The target is a head-tail adaptor protein from a marine sediment metagenome.

Target sequence: MGFRQMLNATGTIRRYSSGSPDAHGNPVKTWSDLATDVPCRLQPRRGREAVQPTQVVVGSHVLFLEIGTDITERDRVVVATLTYEVLFVGDAAGQGHHLEVELEMTKE

Starting minibinder sequence: SNIADRILKQIDELEALAKKLSDEYRDSVVQDIKNLKIVVKENAGKLSDKDLKEVANKATDILEKGYGDSEIQLRVFELILFILDAAQ

The predicted pose of the binder on its target:
Amino acid sequence: MGFRQMLNATGTIRRYSSGSPDAHGNPVKTWSDLATDVPCRLQPRRGREAVQPTQVVVGSHVLFLEIGTDITERDRVVVATLTYEVLFVGDAAGQGHHLEVELEMTKE
Amino acid sequence: SNIADRILKQIDELEALAKKLSDEYRDSVVQDIKNLKIVVKENAGKLSDKDLKEVANKATDILEKGYGDSEIQLRVFELILFILDAAQ
């Protein structure tokens, strides 16, 4: 049983770029799928004990991904039709086997 | 061994968290964690790669039972990852 075998879902990583301006000259941000069917595991995070302030960024969920997945703090992730903002991309305390990504659920 | 001590410490923390649960699965999850601790203690003098994989498999059963506590699930998953790394 390895890390990849424990990834029980798939997600879509979305990234935006600036597109052509609209009719009023405003820049239009275009979201597109950077990667689809990305193996992942999403875990909700319960309320936290008062161990702050040692951790500045804490999301509603933790996303586990394979090492080398192209994901940044500007991206969004879609899992099971719900969209999450990426708050922080961590490298599993330096173990080098996977990514642990802090997510915050967005409104639909 | 140092590995066994680190695993037992994490299991002790899991047990403490599980004992605070107020749902219908509390007694079951606490017992499963205690059973996991016994397997580690019985082999603490020499945890082979096979022993570590057996502990990881038992921890996976705990994770997959679908307990309603996300902190327990997160910590069990982190423990499994640590054990599998140590088993290499």

All structures and binding effects described here are model predictions, not experimental findings.

Q: The first candidate gives the binder asparagine in place of Ser70 and phenylalanine in place of both Leu81 and Leu84. How does it compare with its parent, the starting design?

A: Predicted binding is reduced. All three changes lie in helix 4, but neither design can be placed reliably on the target, so contacts offer no explanation.

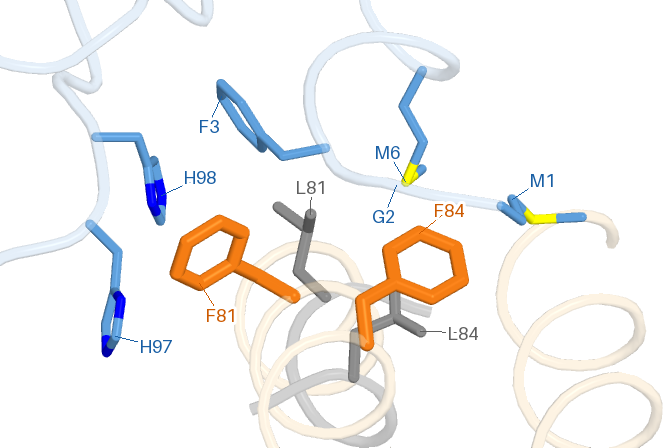
Phenylalanine at binder positions 81 and 84 near target Phe3 and Met6, with old side chains gray, new ones orange and target residues blue. The close-ups each come from a single predicted structure, whose polar contacts are dashed; only those that persist from model to model count as bonds in the text.

Q: What about tryptophan in place of Glu78, alanine in place of Leu81 and glycine in place of Leu84?

A: The predicted effect is negative. The binding geometry remains uncertain, though glycine may destabilize helix 4. The starting design remains the parent.

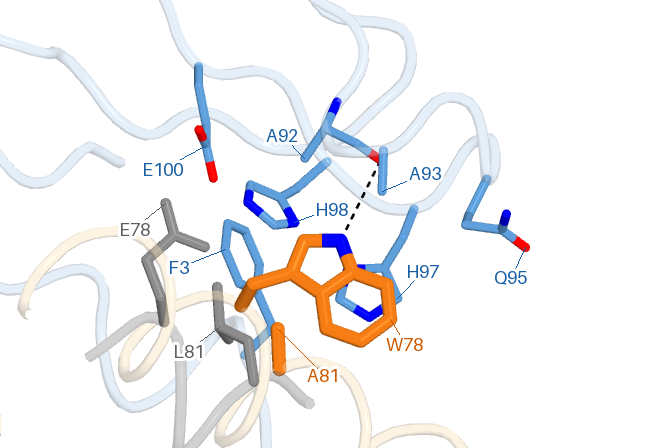
Tryptophan at binder position 78 and alanine at 81, with target Phe3, His98 and Glu100.

Q: What comes of aspartate in place of Ser70 and isoleucine in place of Asp85?

A: Predicted binding is improved, and this candidate becomes the parent. A credible interface emerges along helix 4, with Asp70 against target Pro44 and Ile85 against target His97. Isoleucine plausibly suits the histidine ring, and aspartate the nearby target arginines, but their contributions cannot be separated.

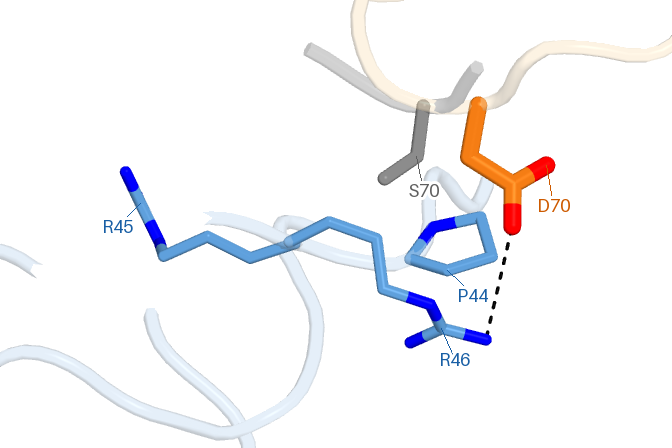
Aspartate at binder position 70, with target Pro44, Arg45 and Arg46.

Q: How does the binder fare with lysine in place of both Ala16 and Asn57, and arginine in place of Glu78?

A: These changes are predicted to boost binding, and all are kept. In helix 4, Glu78 sits near the like-charged target Glu100. Arg78 forms a salt bridge there instead and still rests on target Phe64, although it approaches target Arg45. This charge reversal may help, but it is not tested alone. Neither lysine, in helices 1 and 3, makes lasting target contact.

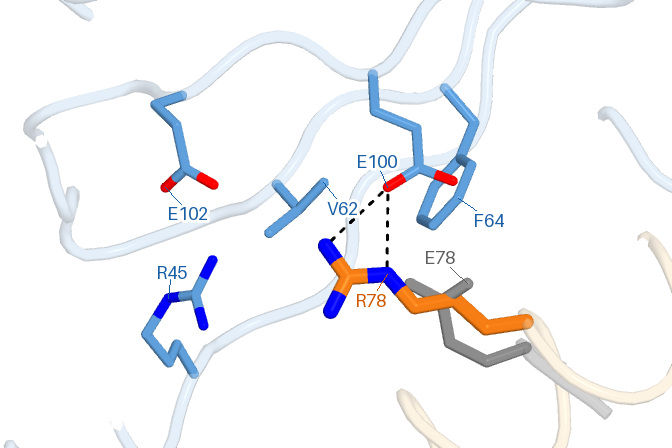
Arginine at binder position 78, with target Arg45, Phe64 and Glu100.

Q: What happens with tyrosine in place of Glu71 and asparagine in place of Leu81?

A: This candidate is expected to be a much weaker binder, and its placement becomes uncertain. In the parent's helix 4, Glu71 only grazes target Arg45 and Arg46, while Leu81 nestles against target Phe3, Phe64 and His98. Polar asparagine probably suits that aromatic patch poorly.

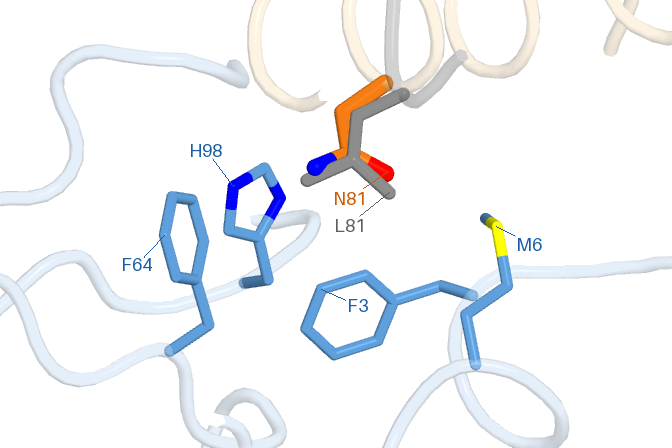
Asparagine at binder position 81, with target Phe3, Phe64 and His98.

Q: What is the effect of isoleucine in place of Val39 and aspartate in place of Leu63?

A: The pair is predicted to be advantageous and carries forward. In helix 3, Leu63 merely brushes target Met6 and Arg41, whereas Asp63 forms a salt bridge with that arginine, a plausible source of the gain. Binder Leu84 also comes to rest on target Met6. Position 39, in helix 2, has no consistent contact either way.

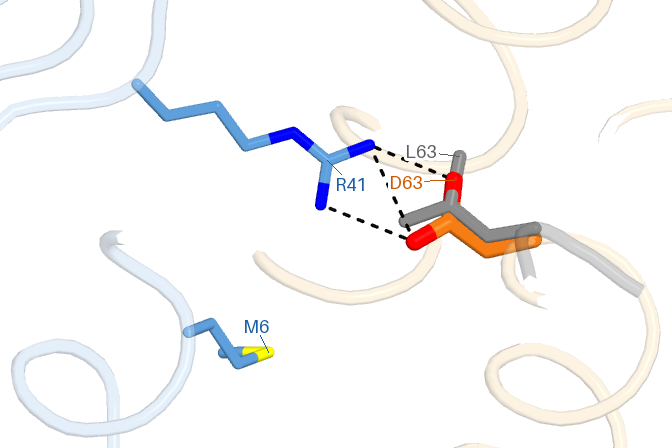
Aspartate at binder position 63, with target Met6 and Arg41.

Q: What about asparagine in place of Asp63 and arginine in place of both Glu71 and Gln73?

A: Predicted binding is sharply reduced, with no dependable placement. Asparagine lacks the charge that pairs with target Arg41, and the new helix 4 arginines may be repelled by target Arg41, Arg45 and Arg46.

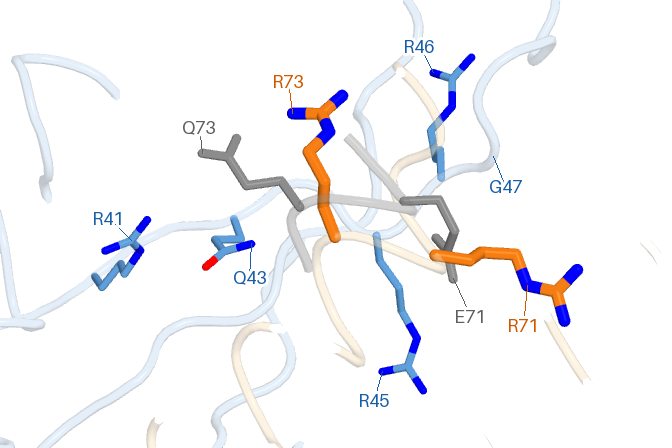
Arginine at binder positions 71 and 73, with target Arg41, Arg45 and Arg46.

Q: What does histidine in place of Gln73 do alone?

A: It is predicted to be severely damaging. Gln73 lightly touches target Arg41 and Gln43, but histidine reaches only Gln43, and binder Asp69 loses its salt bridge to target Arg46. A marginal residue may thus influence contacts beyond its own.

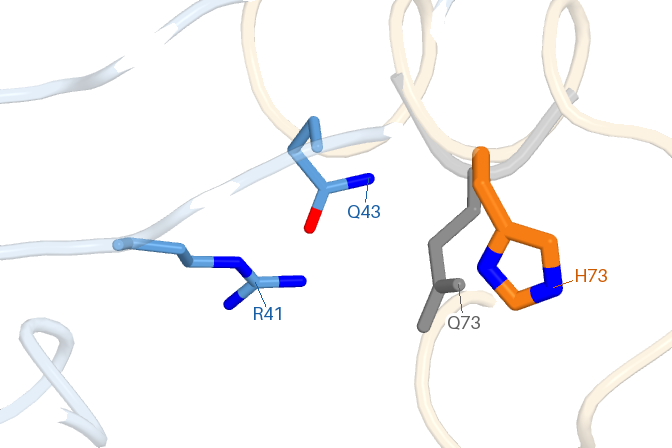
Histidine at binder position 73, with target Arg41 and Gln43.

Q: What follows from isoleucine in place of Asp63, glycine in place of Phe77 and leucine in place of Arg78?

A: The predicted effect is strongly negative, and the complex becomes ill defined. The candidate gives up the side chains that pair with target Arg41 and Glu100, plus the helix 4 ring lying against target Met6, Arg41 and Phe64. Any of these losses could matter.

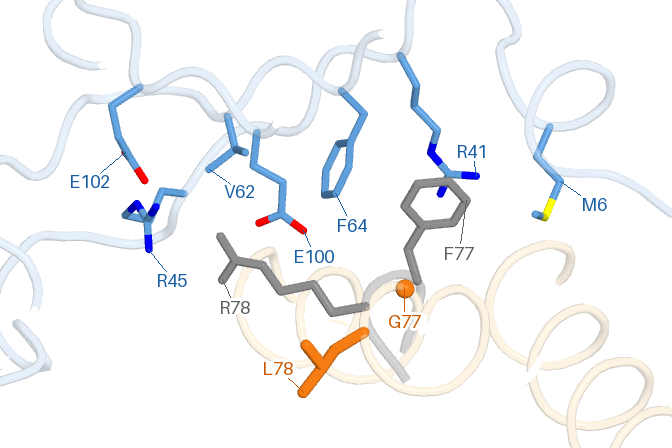
Glycine at binder position 77 and leucine at 78, overlaid on the parent's pose, with target Met6, Phe64 and Glu100.

Q: How does alanine in place of Val29 combine with histidine in place of Gln73?

A: Together they are predicted to diminish binding. His73 again loses the light contact with target Arg41. The penalty is smaller than for histidine alone, which contacts do not explain, since position 29 in helix 2 has no regular target partner.

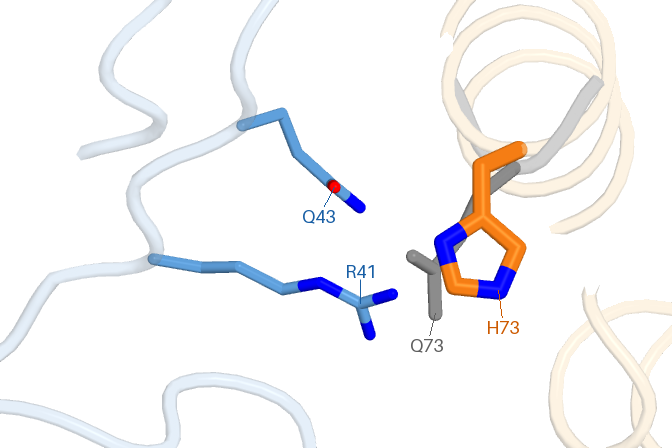
Histidine at binder position 73, beside target Arg41 and Gln43.

Q: What happens with histidine in place of Arg78 and aspartate in place of Ile85?

A: A weaker binder is expected. His78 still meets target Phe64 but offers target Glu100 a hydrogen bond instead of a salt bridge. Asp85 only skims target Gln95 and His97, whereas isoleucine packs against the latter. Binder Leu74 and Leu84 also lose target Val62 and Met6, respectively, suggesting a looser helix 4.

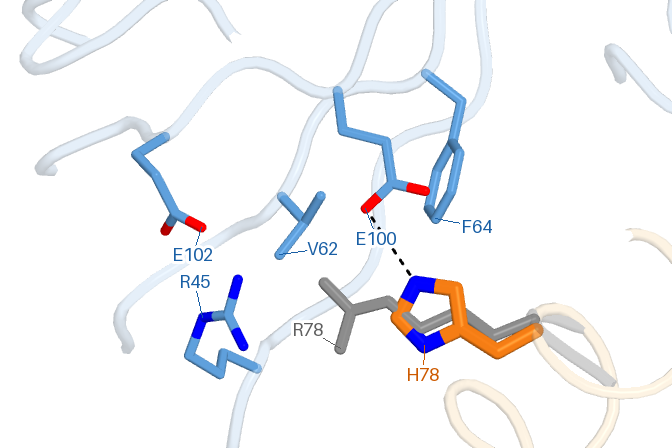
Histidine at binder position 78, with target Phe64 and Glu100.

Q: What about serine in place of Glu71 and arginine in place of Gln73?

A: Predicted binding is reduced. Faint contacts with target Arg45 and Arg41 disappear, although binder Asp70 gains contact with target Arg46. Removing an acid and adding a base probably suits this arginine-rich surface poorly.

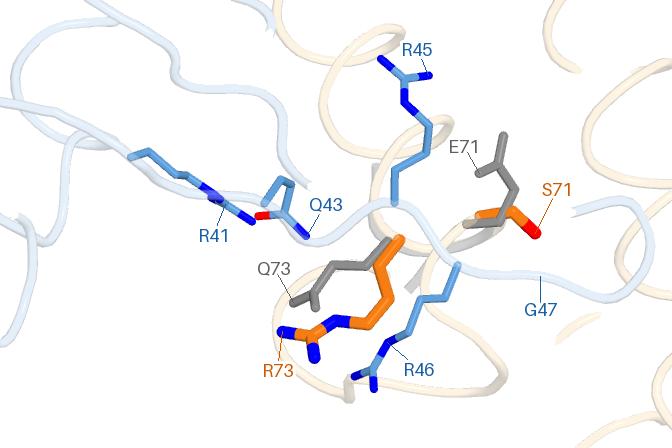
Serine at binder position 71 and arginine at 73, with target Arg41, Gln43 and Arg46.

Q: What comes of tyrosine in place of Asp63, lysine in place of Asp70 and glutamine in place of Leu74?

A: The combination is predicted to diminish binding greatly, leaving no trustworthy arrangement. It removes the acid paired with target Arg41, reverses the charge beside target Pro44, and replaces a helix 4 leucine seated on target Gln43, Val62 and Phe64. Both charge pairing and hydrophobic packing may suffer.

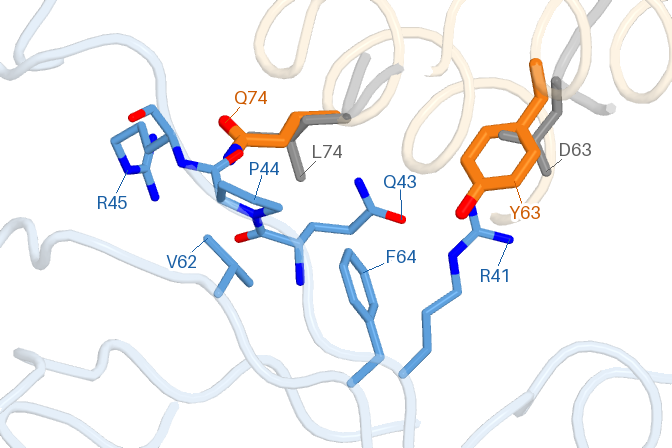
Tyrosine at binder position 63 and glutamine at 74, overlaid on the parent's pose, with target Arg41, Val62 and Phe64.

Q: What does aspartate in place of Leu74 do alone?

A: The predicted effect is negative. Asp74 keeps target Gln43 and gains a salt bridge with target Arg46, but abandons target Val62 and Phe64. The binder shifts, separating its Asp69, Asp70 and Leu84 from target Arg46, Pro44 and Met6, respectively. The new charge pair apparently cannot repay these losses.

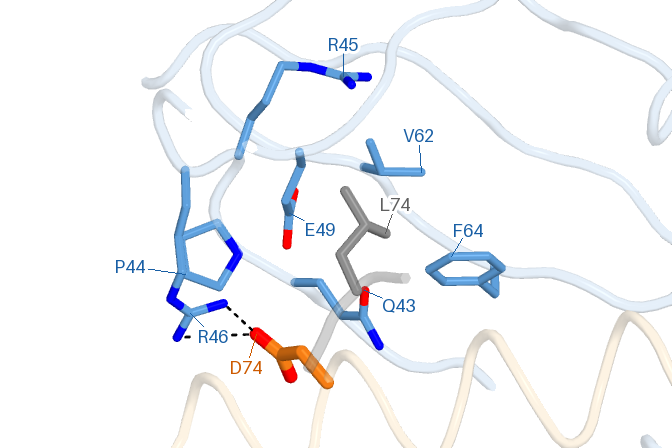
Aspartate at binder position 74, with target Arg46, Val62 and Phe64.

Q: How does the binder fare with histidine in place of Gln73, glutamate in place of Phe77 and methionine in place of Ile80?

A: It is expected to be a far weaker binder, and its position on the target is unclear. In the parent's helix 4, Gln73 brushes target Arg41 and Gln43, Phe77 covers target Met6, Arg41 and Phe64, and Ile80 leans on that same methionine. Glutamate probably fits this largely nonpolar patch badly, but His73 alone already carries a large predicted penalty.

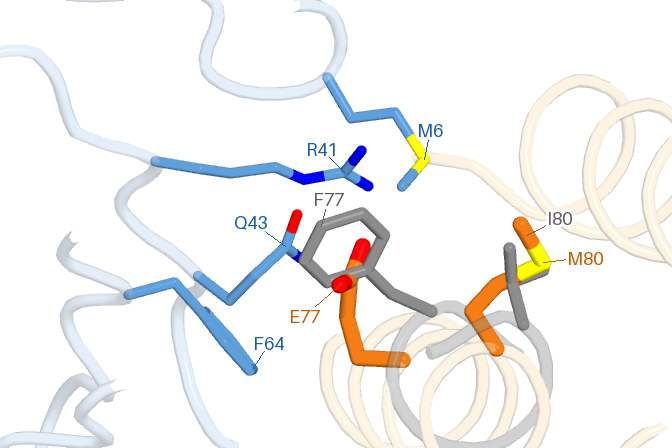
Glutamate at binder position 77 and methionine at 80, overlaid on the parent's pose, with target Met6, Arg41 and Phe64.

Q: What is the effect of alanine in place of Leu17?

A: Predicted binding is improved, and the change is kept. Neither side chain at this helix 1 position holds a target contact, yet the binder repositions. Target Arg46, Pro44 and Arg41 exchange binder Asp69, Asp70 and Asp63 for Glu24 in a loop and Tyr25 and Asp32 in helix 2, so both arginines still have salt bridges. The smaller side chain may let the helices repack, though contacts do not establish the cause.

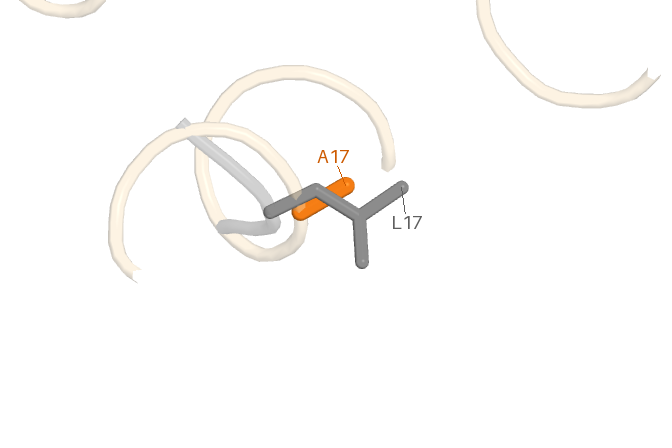
Alanine at binder position 17, with the parent overlaid on the new pose and no target residue close enough to draw.

This last candidate is the best overall. It is expected to be a much stronger binder than the starting design, and its interface is modelled with confidence.

Final minibinder sequence: SNIADRILKQIDELEKAAKKLSDEYRDSVVQDIKNLKIIVKENAGKLSDKDLKEVAKKATDIDEKGYGDDEIQLRVFRLILFILIAAQ

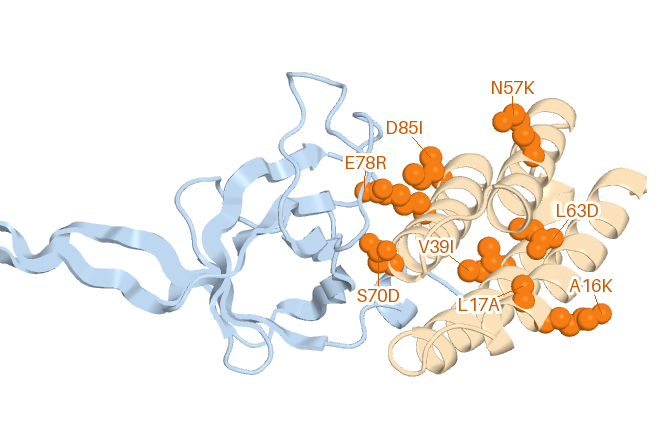
The whole final complex, with the target pale blue, the binder pale orange and side chains that differ from the start as orange spheres.

Against this target, the predictions favor a nonpolar face on binder helix 4. Leu74, Phe77 and Leu81 gather around target Phe64, Ile80 and Leu84 meet target Met6 and Phe3, and Ile85 rests on target Gln95 and His97. Binder Tyr25 and Ile39 extend the packing to target Pro44, Met1 and Met6.

Around this core they favor complementary charges: binder Arg78 for target Glu100, and acids for target Arg41 and Arg46, supplied here by Asp32 and Glu24. Binder Asp70 and Glu42 add hydrogen bonds to the target backbone, and position 73 does best as glutamine, beside target Gln43. The predictions argue against making the nonpolar face smaller or more polar, even to gain a salt bridge, against histidine at binder position 73, and against positive charge at binder positions 70, 71 and 73, near the target's arginines.